# Mutating a minibinder against a Flavobacteriaceae DUF4251 domain-containing protein

Target sequence: MSFLKKITLLPLALLLFACGANRQPLATQDQIEDLNALVSEGSYRINVNTARPLATGSINRIANSGLLPRGSNVGRINLVDTASYLRVFNDSVAADLPYYGERQMGAPYNQDRAGILFKGVPQKFEVIPNAKTSGYIVNFIINNATESFNVTVRLLPDLSSAINVNSSHRTAIWYNGLVSKYDSVEYP

Starting binder, 65 residues: SEEKYRQEFQELMQVLSELMQKYPNDDEIIDKIFQFMSQGDGKVGLEDVKKLEDLIQELLAKNSQ

This is the structural model for those sequences.
Amino acid sequence: MSFLKKITLLPLALLLFACGANRQPLATQDQIEDLNALVSEGSYRINVNTARPLATGSINRIANSGLLPRGSNVGRINLVDTASYLRVFNDSVAADLPYYGERQMGAPYNQDRAGILFKGVPQKFEVIPNAKTSGYIVNFIINNATESFNVTVRLLPDLSSAINVNSSHRTAIWYNGLVSKYDSVEYP
Amino acid sequence: SEEKYRQEFQELMQVLSELMQKYPNDDEIIDKIFQFMSQGDGKVGLEDVKKLEDLIQELLAKNSQ
Repeated sequence: MSFLKKITLLPLALLLFACGANRQPLATQDQIEDLNALVSEGSYRINVNTARPLATGSINRIANSGLLPRGSNVGRINLVDTASYLRVFNDSVAADLPYYGERQMGAPYNQDRAGILFKGVPQKFEVIPNAKTSGYIVNFIINNATESFNVTVRLLPDLSSAINVNSSHRTAIWYNGLVSKYDSVEYP
Repeated sequence: SEEKYRQEFQELMQVLSELMQKYPNDDEIIDKIFQFMSQGDGKVGLEDVKKLEDLIQELLAKNSQ
């Protein structure tokens, strides 16, 4: 019976355990400082890559017709190849987001007007730091001519971002994306 | 079936959206909701429904205190 054999196996098991425990526990200081600067300047754009709709009826019909974007299913719509965004710049907000869900208003609309589209100075714009994540929650209300949007955004130091949109005329929808500094030369 | 679980899951997602509207300045509640909503592959089974139910009950319990 070898005591060395048992001792040798114990350190190897500890190494494997330590390697598995070291995934993304904390944001780096550079990531935190970069996000703080982004939010403080108030000039950023979220490039949206995913939508998660709330309604099943209309989405199921679209899926059954083969009209969902490639790599999508009824619970998670792939938007990588779209120009979907939300932007904050100079006390103004703008968004052009595809909508998948149920509308509550009766009048029929053209397909080009089906999305969530707004641009202007929001009401109740609030930025709330979250100490646990070193990230931010951003809340605002914005109206277009026909709808009121209640928007909540989460920004994290790894630049991952999420958006929830509630509308007076639609079921709510969720988006995920990545935030970056807004470059008005690249995105006029 | 998966369709039944998906329908139930999506109804519960509406509850999360309503909670965000009720507590717009509660960064901890909002962060938990977004953490949940940022995960998953869009496929829904019993386990996903149970996780969402558990989250909603946790958030409601905080409100009742």

The site is a face of the target's β-strands, where Ile128, Ile137 and Trp174 lie among polar residues such as Arg154, Asn164 and Asn166. A target loop carrying Leu54 and Ala55 borders it. The binder meets this surface with helices 1 and 2 and their adjoining loops.

All structures and binding outcomes here are computed rather than measured. Each variant mutates the working design, the best binder so far, and is compared with it.

## p.Phe34Ile and p.Gln39Ala

Q: In helix 2, Phe34 rests against target residues including Arg154, Ala162 and Trp174, while Gln39 makes a backbone hydrogen bond to target Arg52. What happens when both shrink?

A: The predicted loss is large, and the binder cannot be placed reliably. Isoleucine probably cannot cover the ring's broad footprint, though either mutation may contribute.

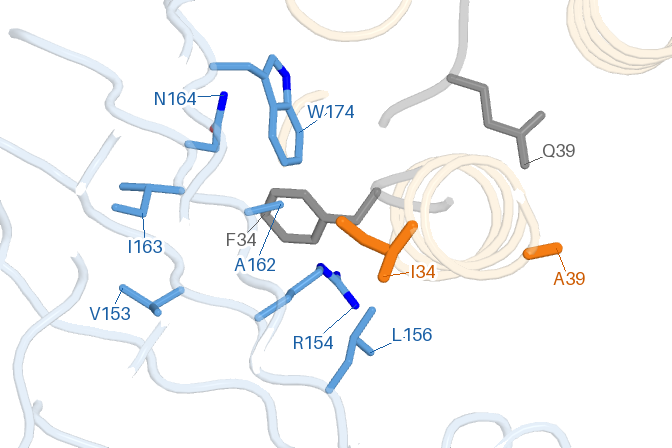
Mutations p.Phe34Ile and p.Gln39Ala, with old side chains gray, new ones orange and target residues, including Arg154, Ala162 and Trp174, blue. Each close-up shows one of several predicted models, with close polar atoms joined by dashes; the text goes by what most predictions agree on, which may be fewer bonds.

## p.Ser17Ala and p.Glu28Ile

Q: Ser17 in helix 1 only grazes target Asn164, Asn166, Ala172 and Trp174, and Glu28 in helix 2 brushes target Asn130. How do nonpolar replacements fare?

A: They are strongly disfavored by the calculation, and no dependable complex emerges. Such light contacts do not readily explain so large an effect.

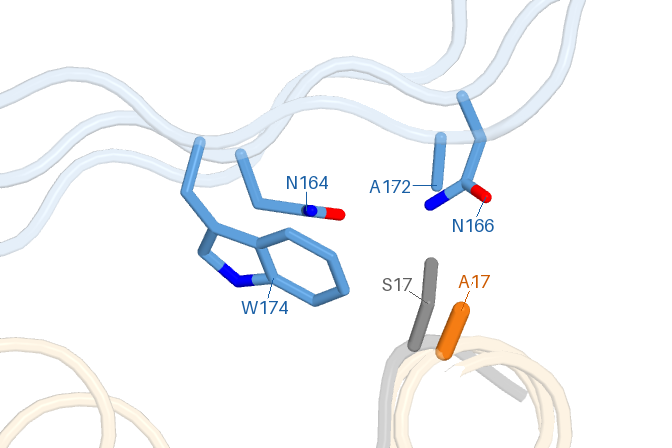
Mutation p.Ser17Ala with target Asn164, Asn166, Ala172 and Trp174.

## p.Leu16Phe and p.Met20Phe

Q: Leu16 and Met20 in helix 1 both lean on target Trp174, and Met20 also reaches target Thr152 and Asn164. What do two aromatic rings do here?

A: Predicted binding is greatly reduced, leaving the binder's position uncertain. Two rigid rings may crowd the space around the tryptophan.

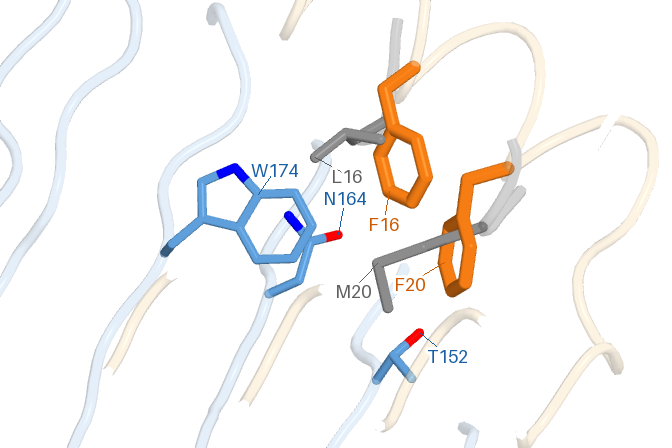
Mutations p.Leu16Phe and p.Met20Phe, laid onto the earlier design's pose, with target Thr152, Asn164 and Trp174.

## p.Gln10Phe and p.Asn25Phe

Q: Gln10 in helix 1 touches target Leu54, and Asn25 in the following loop touches target Ile128. What if both become phenylalanine?

A: The pair is computed to be very unfavorable, with no trustworthy binding arrangement. Although both neighbors are hydrophobic, one or both rings may be too bulky.

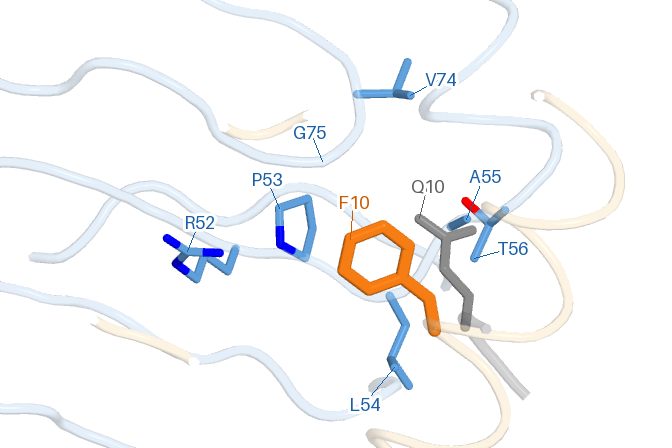
Mutation p.Gln10Phe with target Leu54, Ala55 and Val74.

## p.Asp27Val and p.Gly40Asn

Q: Asp27 in helix 2 lies against target Ile128 and hydrogen-bonds to target Asn130. Gly40, in the loop after that helix, skims target Arg76. What follows from valine and asparagine?

A: Predicted binding is improved, and this becomes the working design. Val27 gives up the hydrogen bonds but nestles against target Ile128, Asn130 and Ile137. The backbone of Asn40 bonds to target Arg52, while that of binder Gln39 stops doing so. Valine plausibly suits the two isoleucines better than a charge does, though its effect is not isolated.

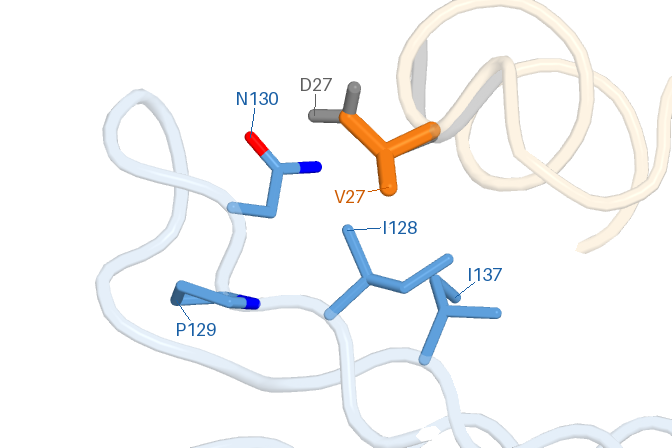
Mutation p.Asp27Val with target Ile128, Asn130 and Ile137.

## p.Gln10Asn and p.Val44Ser

Q: Gln10 now contacts target Leu54 and Ala55, while binder loop residue Val44 has no lasting target contact. What do a shorter amide and a serine change?

A: They bring a predicted gain, and both are carried forward. Asn10 keeps that packing and adds a hydrogen bond to the backbone of target Ala55, while Ser44 stays off the interface. Binder Ser17 also gains a bond to target Asn166. The shorter amide may be better placed to meet the target loop.

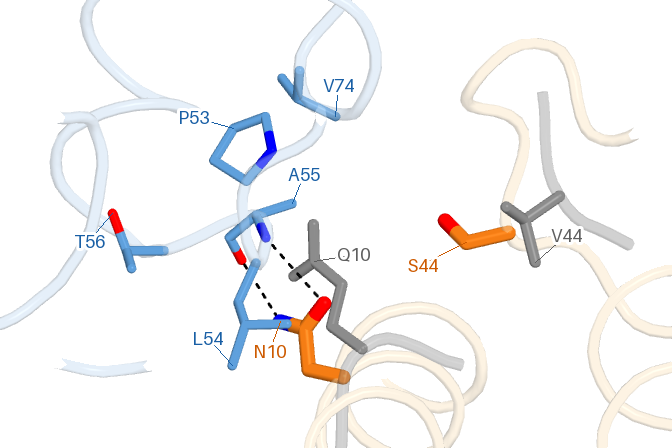
Mutations p.Gln10Asn and p.Val44Ser with target Leu54, Ala55 and Thr56.

## p.Arg6Tyr and p.Asn25Met

Q: Arg6 in helix 1 sits against target Ala55, and Asn25 against target Ile128. How do more hydrophobic side chains compare?

A: The calculation disfavors them. Tyr6 additionally reaches target Asn60, and Met25 target Glu126. However, binder Leu16 leaves target Trp174, and binder Asp41 loses its backbone bond to target Asn73. These losses may outweigh the added packing.

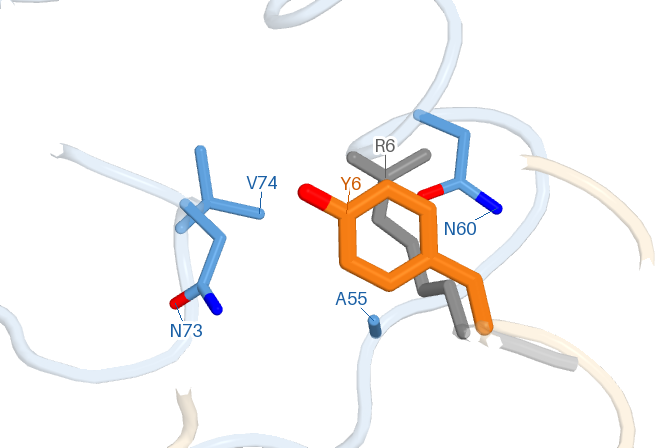
Mutation p.Arg6Tyr with target Ala55, Asn60 and Asn73.

## p.Asn10Met and p.Asp41Gln

Q: Asn10 bonds to the backbone of target Ala55, and binder loop residue Asp41 bonds through its backbone to target Asn73. What if methionine and glutamine take their places?

A: Predicted binding is reduced. Met10 lies along target Leu54 and Thr56, while Gln41 only brushes target Arg52 and Arg76. Both hydrogen bonds disappear, as does binder Asn40's bond to target Arg52, and packing apparently does not compensate.

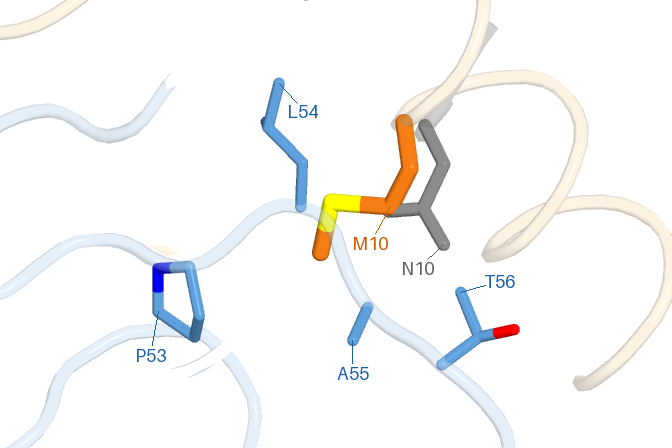
Mutation p.Asn10Met with target Leu54, Ala55 and Thr56.

## p.Gln14Phe and p.Asp31His

Q: Gln14 in helix 1 hydrogen-bonds to the backbone of target Ala172, and Asp31 in helix 2 forms a salt bridge with target Arg154. What do rings do at these positions?

A: They cause a large predicted loss, with no reliably placed binder. Phenylalanine's side chain cannot make that hydrogen bond and histidine lacks the negative charge, so either could be responsible.

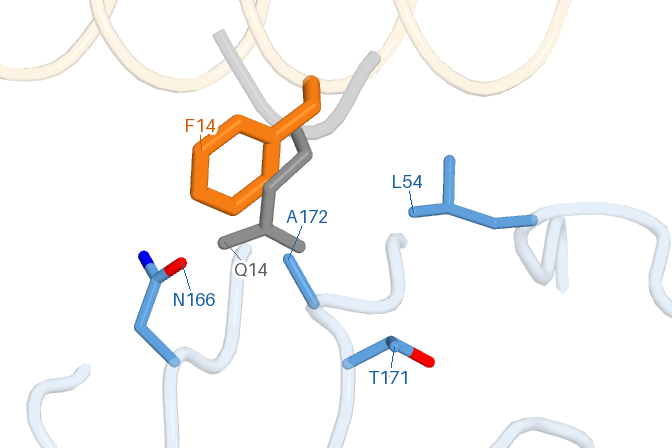
Mutation p.Gln14Phe with target Leu54, Thr171 and Ala172.

## p.Gln21Lys and p.Leu59Phe

Q: Gln21 in helix 1 touches target Asn150 and Asn166, while Leu59 in helix 3 lies outside the interface. How do lysine and phenylalanine fare?

A: The pair is computed to be favorable and joins the working design. Lys21 retains only the contact with target Asn150, and Phe59 makes no persistent contact. Elsewhere, binder Glu18 gains a hydrogen bond to target Asn166, and binder Pro24 and Glu28 settle against target Asn139 and Lys132, respectively. Some packing on target Ala55 and Trp174 is lost. The benefit may come indirectly from this rearrangement.

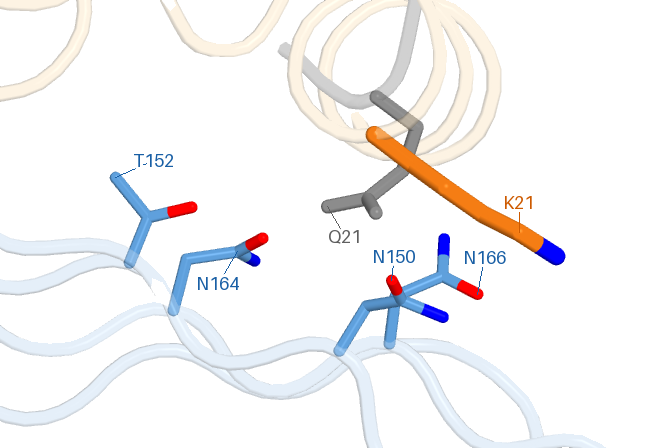
Mutation p.Gln21Lys with target Asn150 and Asn166.

## p.Met20Ile and p.Asn25Lys

Q: Met20 spans target Thr152, Asn164 and Trp174, and Asn25 still touches target Ile128. What comes of a branched side chain and a positive charge?

A: Predicted binding is essentially unchanged, so the working design stays. Ile20 keeps target Thr152 and Trp174 but not Asn164, and Lys25 adds a salt bridge to target Glu126. Binder Ser38 loses a bond to target Arg154. The gains and losses may cancel.

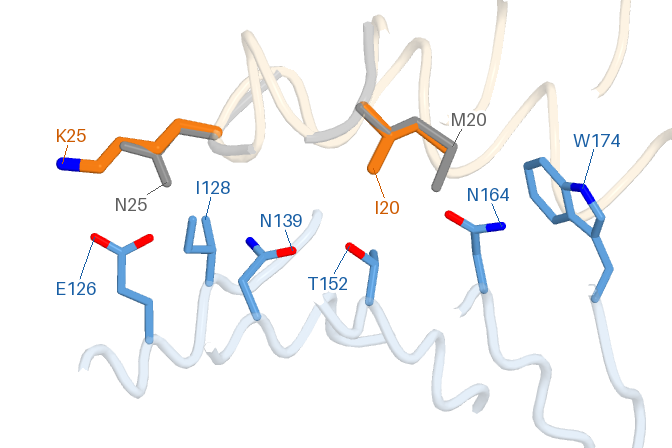
Mutations p.Met20Ile and p.Asn25Lys with target Glu126, Ile128, Thr152 and Trp174.

## p.Ser38Phe and p.Asp54Ala

Q: Ser38 in helix 2 hydrogen-bonds to target Arg154 and Asn176, while binder Asp54 in helix 3 has no regular target partner. What if both turn nonpolar?

A: The result is a predicted loss. Phe38 merely grazes target Arg52, and Ala54 remains out of contact. Binder Ser17, Asn40 and Asp41 each lose a hydrogen bond too. Trading the hydroxyl for a bulky ring is the likelier cause.

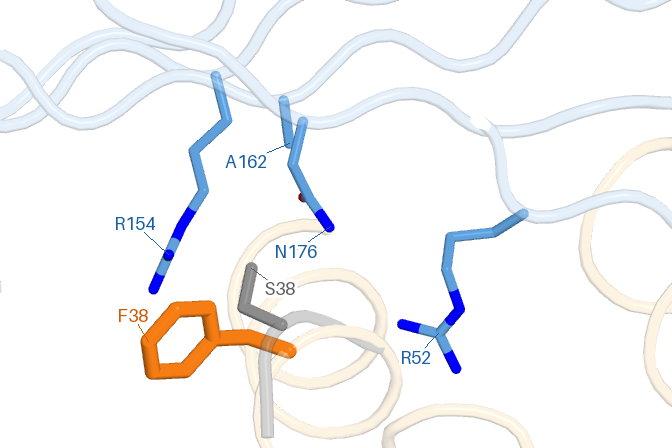
Mutation p.Ser38Phe with target Arg52, Arg154 and Asn176.

## p.Ser17Pro and p.Ile30Leu

Q: Ser17 now hydrogen-bonds to target Asn164 and Asn166, and Ile30 in helix 2 rests on target Ile137. How do proline and leucine compare?

A: They are computed to be unfavorable. Leu30 keeps its contact, while Pro17 presses on target Ala172 and Trp174 without serine's bonds. Binder Gln14 also loses its bond to target Ala172. Removing the hydroxyl probably matters, and proline may distort helix 1.

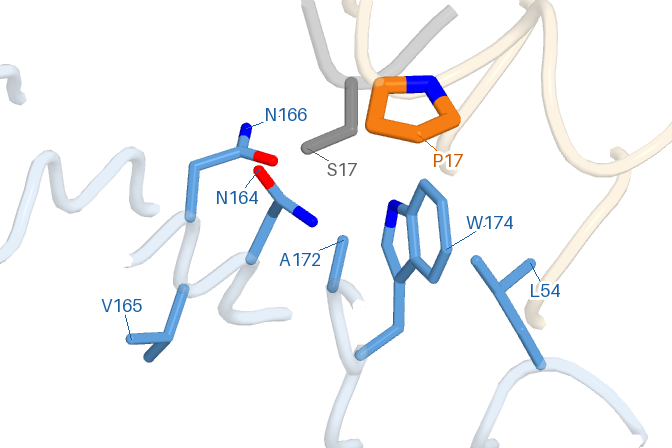
Mutation p.Ser17Pro with target Asn164, Asn166, Ala172 and Trp174.

## p.Arg6Trp and p.Pro24Arg

Q: Arg6 now only skims target Ala55 and Thr56. Binder loop residue Pro24 lies against target Asn139 and bonds to it through the backbone. What do tryptophan and arginine change?

A: Predicted binding is sharply reduced. Trp6 meets target Ala55, and Arg24 keeps proline's contacts while adding a salt bridge to target Glu126. Yet binder Gln14, Ser17 and Glu18 each lose a hydrogen bond. Proline's rigidity may help hold helix 1 in position.

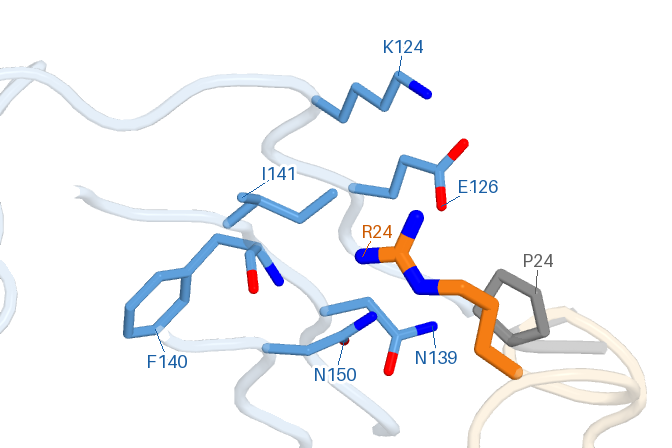
Mutation p.Pro24Arg with target Glu126 and Asn139.

## p.Arg6Pro and p.Ser38His

Q: With Arg6 brushing target Ala55 and Thr56, and Ser38 bonded to target Arg154 and Asn176, what do proline and histidine do?

A: This variant is disfavored by the calculation. Pro6 has no sustained contact, and His38 hardly reaches target Arg154. Binder Glu18 and Asp41 also lose hydrogen bonds. Position 38 again seems to suit a small hydroxyl, although proline in helix 1 could contribute.

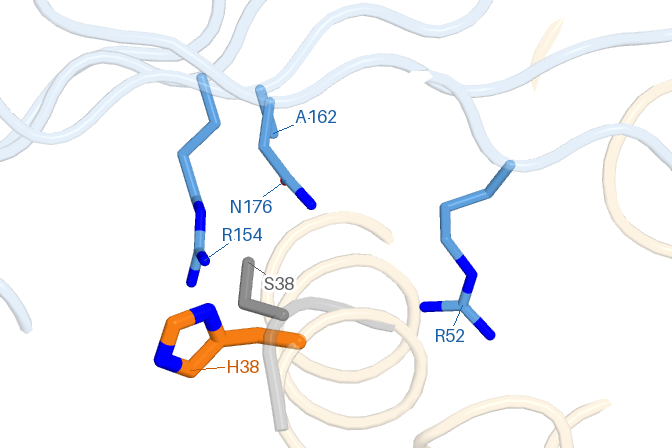
Mutation p.Ser38His with target Arg52, Arg154 and Asn176.

## p.Arg6Leu and p.Asn10Tyr

Q: Arg6 lightly touches target Ala55 and Thr56, while Asn10 contacts target Leu54 and bonds to the target's Ala55 backbone. What follows from leucine and tyrosine?

A: A predicted loss follows. Leu6 meets target Thr56, and Tyr10 covers target Leu54, Ala55 and Thr56 without the backbone bond. Binder Glu18 and Ser38 lose their hydrogen bonds, although others form. Broader packing at position 10 may be a poor substitute for asparagine's bond.

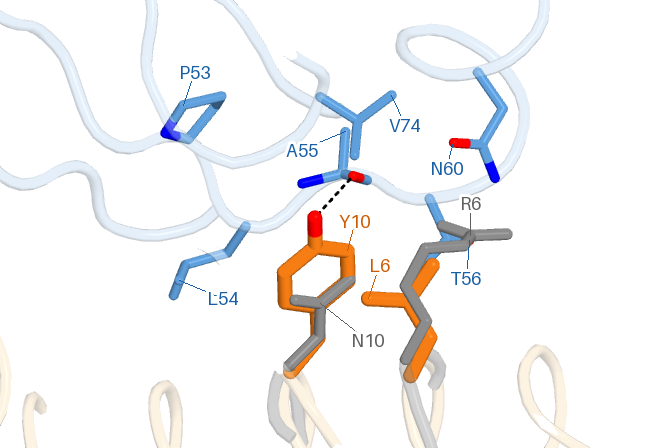
Mutations p.Arg6Leu and p.Asn10Tyr with target Leu54, Ala55 and Thr56.

## The resulting design and what the target wants

The best design overall is: SEEKYRQEFNELMQVLSELMKKYPNDVEIIDKIFQFMSQNDGKSGLEDVKKLEDLIQEFLAKNSQ

It carries p.Gln10Asn, p.Gln21Lys, p.Asp27Val, p.Gly40Asn, p.Val44Ser and p.Leu59Phe. Its interface is confidently modelled, and its predicted binding is greatly improved over the start.

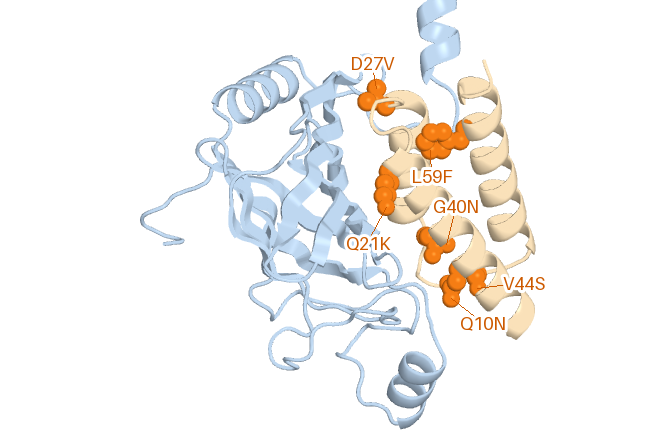
The final complex, with the target pale blue, the binder pale orange and side chains that differ from the start as orange spheres.

Because mutations come in pairs, preferences at single positions are inferences. The predictions favor a hydrophobic center, with binder Phe34 spread across the strands, binder Met13, Met20, Ile33 and Met37 around target Trp174, and binder Val27 and Ile30 on target Ile137. Isoleucine at position 20 appears tolerated alongside lysine at 25.

Around that center, they favor polar side chains of suitable reach. Binder Asn10 and Gln14 bond to the target's loop backbones, and binder Ser17 and Glu18 to its strand asparagines. Binder Asp31 and Ser38 offer a negative charge and a small hydroxyl to target Arg154. In the binder's loops, Pro24, Asn40 and Asp41 add backbone bonds.

The calculation disfavors variants that shrink binder Phe34, put rings at both 16 and 20, replace Ser17 or Pro24, or introduce proline into helix 1. It also repeatedly disfavors those that trade hydrogen bonds at binder positions 10, 14 or 38 for bulk.